Redesigning a minibinder for the copper chaperone PCu(A)C

The target is the copper chaperone PCu(A)C from Bradyrhizobium.

Target sequence: MTNARVPASDQIGTDLPLVMTIRNDAAEADALLRVRCGFANFAVKHAVDRGEGAPAMREIKSIPIPENKTIELKHDGYHVMLLQTRQKLTDGEKFTCAVVFQKAGTKETEVQVTRTP

Starting binder: SLRKMLRQLAKMDDEELREFLRDFKKASEKEEDPERRRREERNYKAFKKEEKKLLRRRRRERHRNQ

The two are predicted to dock like this:
């Protein structure tokens, strides 16, 4: 269960955060490698560096998913940004996206469009 | 912009590039707005050119390292 959601948007070609919760019940760490959503052209992964001043986002190759943990991917930590949406996203719509893990392989998840993710 | 999109492609490995182009083409075929469809067709051509350049360069780099 990922509880995946994106903000509603009436703009096409915009960038939107994908928020989700990932549970790794395995005794070994995994990594989120890619996200593929048909309603956006690209998906990138970020880490947030908390040095002096404002937090800085840094693009990363994979998101670590520790063993025996549940983590939430959102703007203030490791997170996914969907780039260049292909359509308007209306509150209440649902889409299926593929999430590719290093160990667990490709999983499909339902992503809900909501005004308040 | 096209330049930003090409930079994203450059970050992908060979398999990821192939998957991306396949998915992009499928999505563009479902596009109902004629103007957007034409733009996506132009973008796809640019993406295929970029894929060809990247794969060629990576093949040369593998040979140089042997």
């Amino acid at each position: 269960m990922t509880n995946a959601r994106v903000p509603a948007s009436d703009q096409i070609g915009t960038d939107l955060p994908l928020v989700m919760t990932i549970r790794n019940d395995a005794a070994e760490a995994d990594a989120l490698l890619r996200v593929r959503c048909g309603f956006a052209n690209f998906a990138v992964k970020h880490a947030v560096d908390r040095g002096e001043g404002a937090p800085a986002m840094r693009e990363i190759k994979s998101i670590p998913i520790p063993e025996n943990k549940t983590i939430e991917l959102k703007h203030d930590g490791y997170h996914v940004m969907l780039l260049q949406t292909r359509q308007k996203l209306t509150d209440g719509e649902k889409f299926t996206c593929a999430v590719v893990f290093q160990k667990a392989g490709t999983k499909e998840t339902e992503v809900q469009v909501t005004r308040t993710p | 912009s096209l330049r930003k999109m090409l930079r994203q492609l450059a970050k992908m490995d060979d398999e990821e590039l192939r998957e991306f182009l396949r998915d992009f083409k499928k999505a563009s075929e479902k596009e109902e707005d004629p103007e957007r469809r034409r733009r996506e067709e132009r973008n796809y051509k640019a993406f295929k050119k970029e894929e060809k350049k990247l794969l060629r360069r990576r093949r040369r780099e593998r040979h140089r390292n042997q």

All structures and effects on binding described here are computed predictions, not measurements.

The first candidate makes the changes K4→R/Q8→I/F24→Y. In the starting binder, K4 has no stable partner, Q8 rests against target F42, and F24 meets target N41. Predicted affinity rises, and this becomes the baseline. R4 forms a salt bridge with target D15, I8 contacts target F42 and V44, and Y24 stays on N41, although binder D23 loses its bridge to target R36. A nonpolar side chain plausibly suits F42 and V44 better than glutamine, but any of the changes could be responsible.

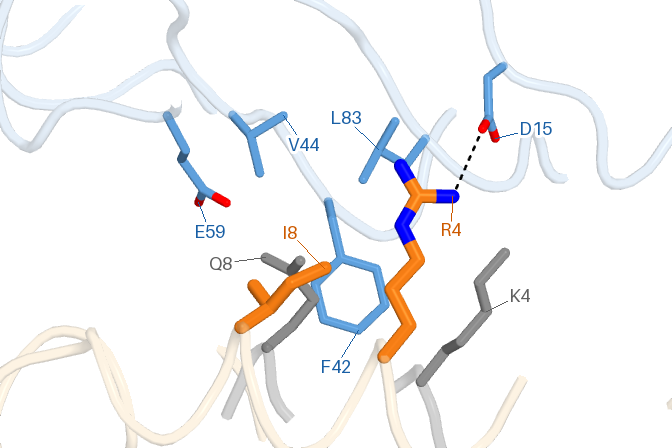
Q8→I and K4→R near target D15, F42 and V44, with old side chains gray, new ones orange and target residues blue. In every panel, a dashed line is a polar contact in that particular model; only those that persist from model to model count as bonds in the text.

Next comes L9→A/E40→Q. L9, in the first helix, lies against target F42, while E40, in the third, pairs with target R86. The predicted effect is strongly negative, with no reliable binding arrangement. Alanine offers less nonpolar surface and glutamine has no charge, so both contacts may suffer.

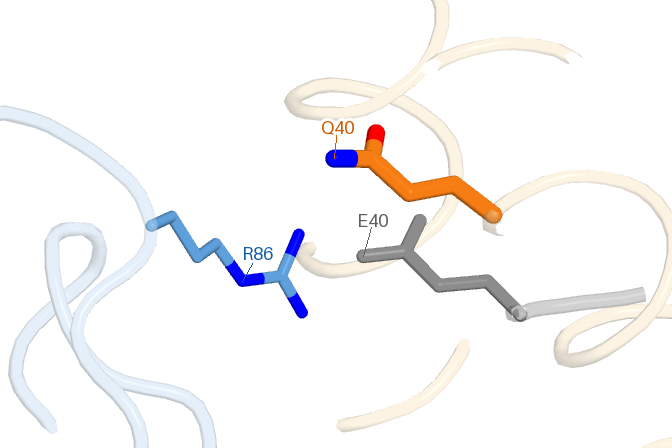
E40→Q beside target R86.

A27→I/S28→T/E40→Q alters the binder around target R86. A27 touches that arginine and makes a backbone hydrogen bond to it, S28 grazes it, and E40 pairs with its charge. The candidate is predicted to weaken binding greatly, and its placement is uncertain. Branched side chains might crowd R86 just as it loses an acidic partner.

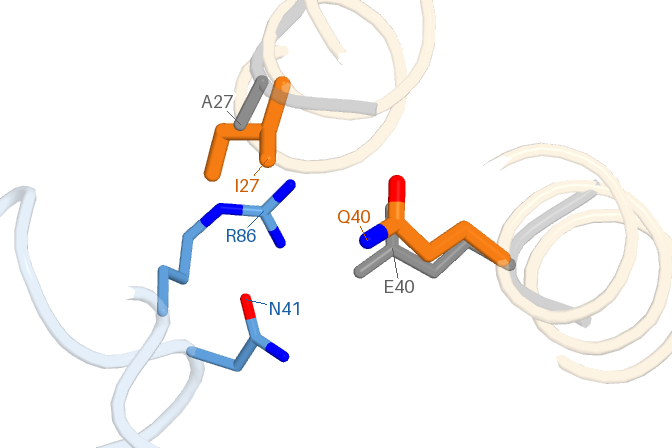
A27→I and E40→Q near target N41 and R86, overlaid on the baseline pose.

In E15→D/E16→D/E40→I, the second helix's E15 skims target R34, E16 leans on it, and E40 bridges to target R86. Predicted affinity falls sharply, and no dependable complex emerges. Aspartate keeps the charge but has less reach and favors helices less, while isoleucine cannot form a salt bridge. Either could matter.

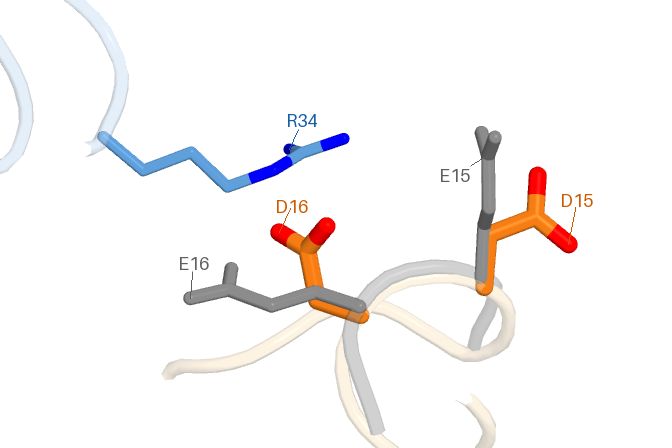
E16→D and E15→D beside target R34, overlaid on the baseline pose.

E19→Q/A27→D/S28→W replaces E19, which pairs with target R36, along with A27 and S28 beside target R86. The result is a large predicted loss. Q19 only brushes target R34, W28 finds no lasting partner, and D27 bridges to target R36 and R86. Binder I8, E16 and Y24 gain interactions with target L83, K61 and N41, respectively, while binder K11 stops resting against target E59. These contacts do not readily explain the loss, a reminder that new salt bridges need not improve a design.

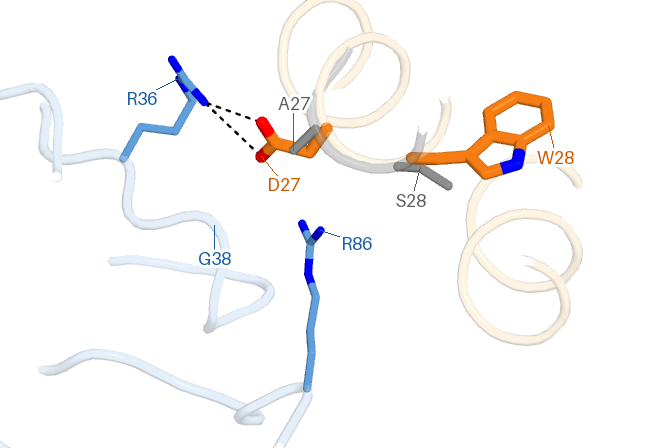
A27→D and S28→W near target R36, G38 and R86, with the old binder overlaid on the new pose.

K11→F/E15→D/E19→R changes binder K11, which pairs with target E59, E15 at the edge of target R34, and E19, the partner of target R36. It is predicted to diminish binding severely, leaving the pose unresolved. Phenylalanine cannot complement E59's charge, and arginine at position 19 would likely be repelled by the target's arginines.

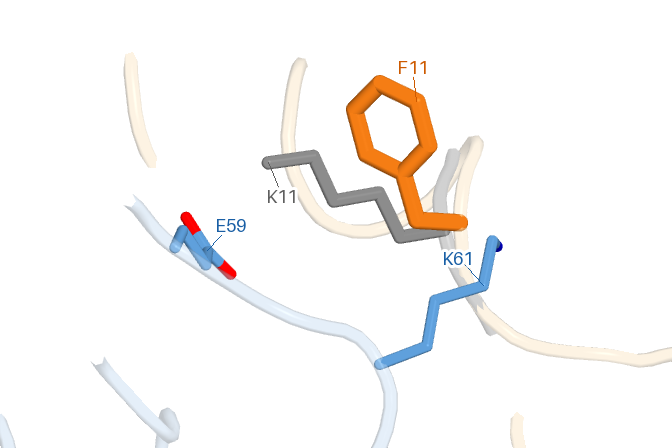
K11→F near target E59 and K61, overlaid on the baseline pose.

With K11→P/E19→Q/E31→N, the binder's partners for target E59 and R36 are replaced again, together with E31, a loop residue that grazes target R86. The predicted effect is heavily negative, and the binder has no clear position. Every change removes a charge complementary to the nearby target, and proline may also distort the first helix.

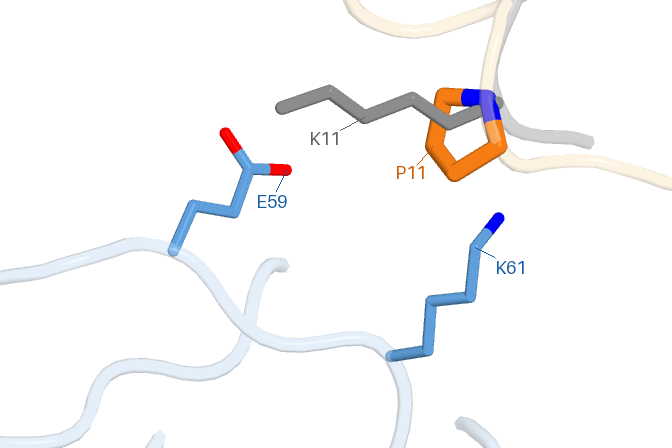
K11→P near target E59 and K61, overlaid on the baseline pose.

The candidate E16→A/E40→Q/F47→E involves E16 against target R34, E40 paired with target R86, and F47 at the fringe of target F42. Predicted affinity drops steeply, with no trustworthy pose. Besides removing acids near the arginines, it puts a charge beside an aromatic ring, where F47 may also have supported the binder's fold.

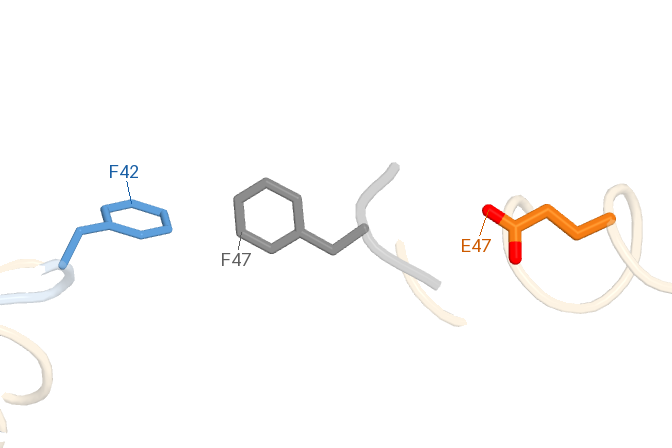
F47→E beside target F42, overlaid on the baseline pose.

In D13→E/E19→V/Y24→T, the binder's loop residue D13 lightly contacts target R34, E19 bridges to target R36, and Y24 lies on target N41. A large predicted loss follows, and the docking is uncertain. Valine gives up the charge and threonine the broad ring, and both are less favorable in a helix.

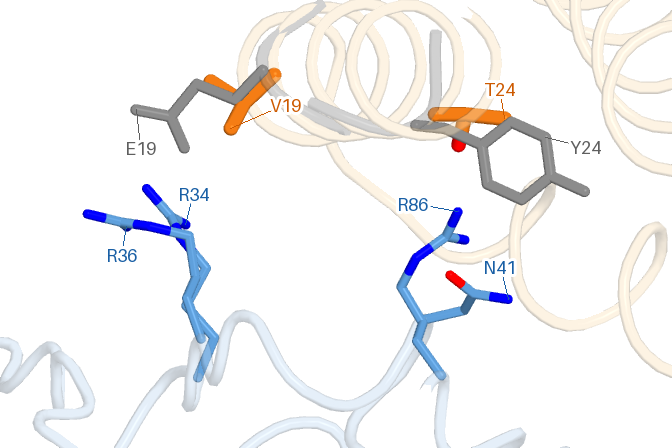
Y24→T and E19→V near target R34, R36, N41 and R86, overlaid on the baseline pose.

E19→Q/E40→R replaces the acids that pair with target R36 and R86. This is predicted to weaken binding drastically, and no convincing complex forms. Neutralizing one acid and reversing the other's charge probably makes the binder a poor match for this positive surface.

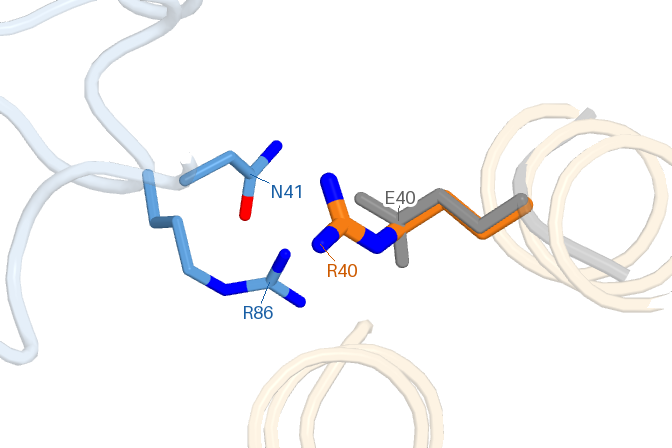
E40→R near target N41 and R86, overlaid on the baseline pose.

R18→A/E40→D changes R18, which has no regular target contact, and E40, the partner of target R86. The predicted effect is positive, and both changes enter the baseline. D40 keeps the salt bridge and A18 makes no stable contact. Binder D23 regains its bridge to target R36, while A27 loses its backbone hydrogen bond to R86. The shorter acid may fit better, or removing R18 may ease repulsion from the target's arginines.

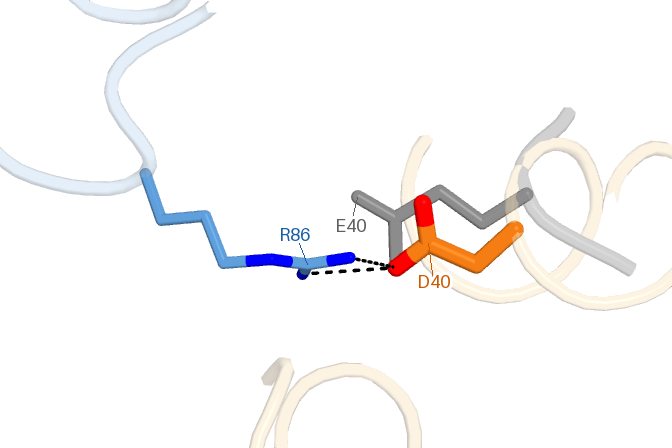
E40→D beside target R86.

K11→R/D13→P/D40→N alters binder K11 and D40, which pair with target E59 and R86, and D13 at the margin of target R34. Predicted affinity falls a long way, and the pose is undetermined. Asparagine resembles aspartate but lacks its charge, a plausible cause, although proline in the loop or the bulkier arginine could contribute.

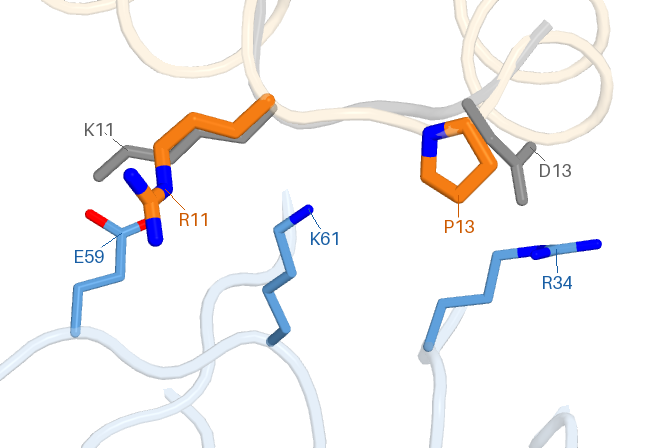
K11→R and D13→P near target R34, E59 and K61, overlaid on the baseline pose.

In I8→M/E51→A, I8 sits against target F42 and V44, whereas E51 has no consistent partner. The candidate is predicted to strengthen binding and becomes the baseline. M8 keeps F42 and trades V44 for target L83, and A51 stays out of the interface. Flexible methionine may fit this nonpolar patch better, though its effect is not separated from that of A51. Binder R4 loses its bridge to target D15, suggesting that this pairing is dispensable.

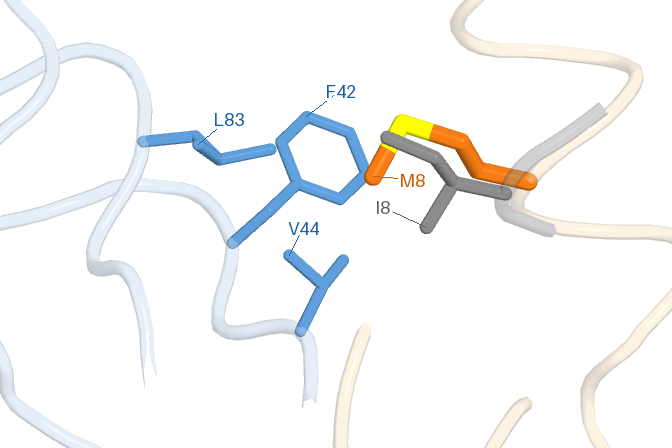
I8→M among target F42, V44 and L83.

M5→W/M8→F/K11→R changes the first helix, where M5 touches target F42, M8 touches F42 and L83, and K11 pairs with target E59. It is predicted to diminish binding greatly, with no settled placement. Rigid aromatic rings may crowd a patch that accommodates methionines. Arginine at position 11 also remains suspect, despite keeping the charge.

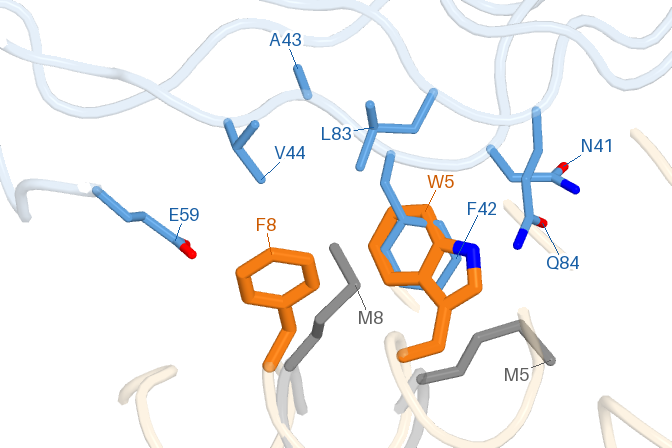
M8→F and M5→W near target F42, V44, L83 and Q84, overlaid on the baseline pose.

Y24→R/D40→E replaces the tyrosine on target N41 and the aspartate paired with target R86. The predicted loss is large, and the binding mode is uncertain. Because earlier baselines tolerate E40, R24 is the likelier cause: it removes a ring and brings positive charge toward R86.

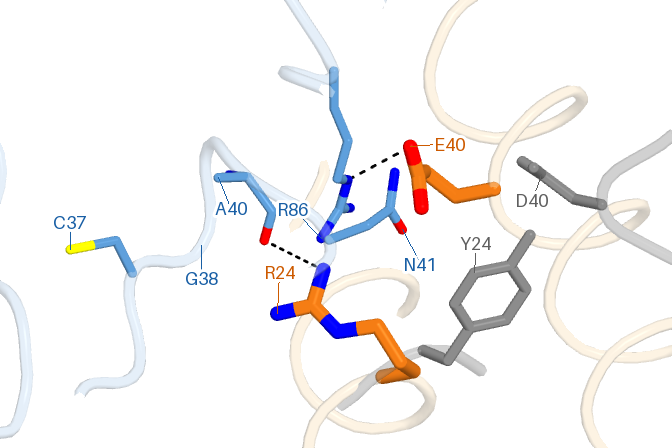
Y24→R and D40→E near target G38, N41 and R86.

In M5→L/L9→M/E19→D, M5 and L9 both contact target F42, and E19 by now bridges to target R34 and R36. Predicted affinity declines sharply, without a reliable pose. Each change is chemically conservative, so shape may matter: aspartate might fall short of the arginines, or the swapped nonpolar residues might fit F42 poorly.

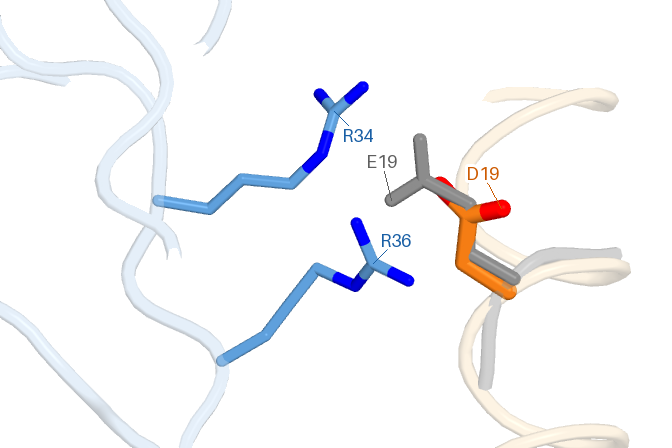
E19→D near target R34 and R36, overlaid on the baseline pose.

E15→W/A27→D/D40→Y changes E15, now paired with target R34, and A27 and D40, which both meet target R86. The predicted effect is strongly negative, and the complex is poorly defined. Large rings replace salt-bridging acids, and the new acid at position 27 apparently cannot compensate.

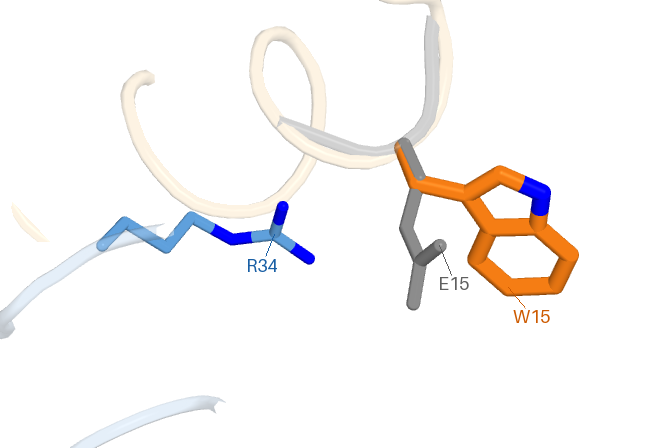
E15→W beside target R34, overlaid on the baseline pose.

The best design is the baseline reached with I8→M/E51→A. Relative to the start, it carries K4→R/Q8→M/R18→A/F24→Y/E40→D/E51→A, and it shows a large predicted gain with a confidently modelled interface.

Final binder: SLRRMLRMLAKMDDEELAEFLRDYKKASEKEEDPERRRRDERNYKAFKKEAKKLLRRRRRERHRNQ

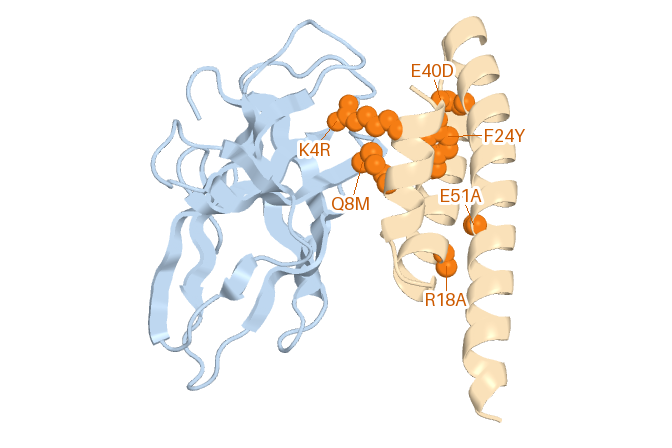
The final complex, with the target pale blue, the binder pale orange and side chains that differ from the start as orange spheres.

For this target, the predictions favor a nonpolar cluster flanked by complementary charges. Binder M5, M8, L9, M12 and F20 surround target F42, with the flexible M8 also reaching target L83. An aromatic residue at binder position 24 covers target N41, a small alanine at 27 sits against target R86, and binder R36 rests on target I12.

The target's arginines are best met with acids: binder E15, E16 and E19 at R34, E19 and D23 at R36, and E31 and D40 at R86. Binder K11 answers target E59. Every candidate that removes the acid at position 40 or replaces E19 fares much worse, though always alongside other changes. With that caveat, the predictions argue against neutralizing or reversing these charges, shortening E19, replacing K11, losing the ring at 24, enlarging A27, or putting bulky aromatics at positions 5 and 8.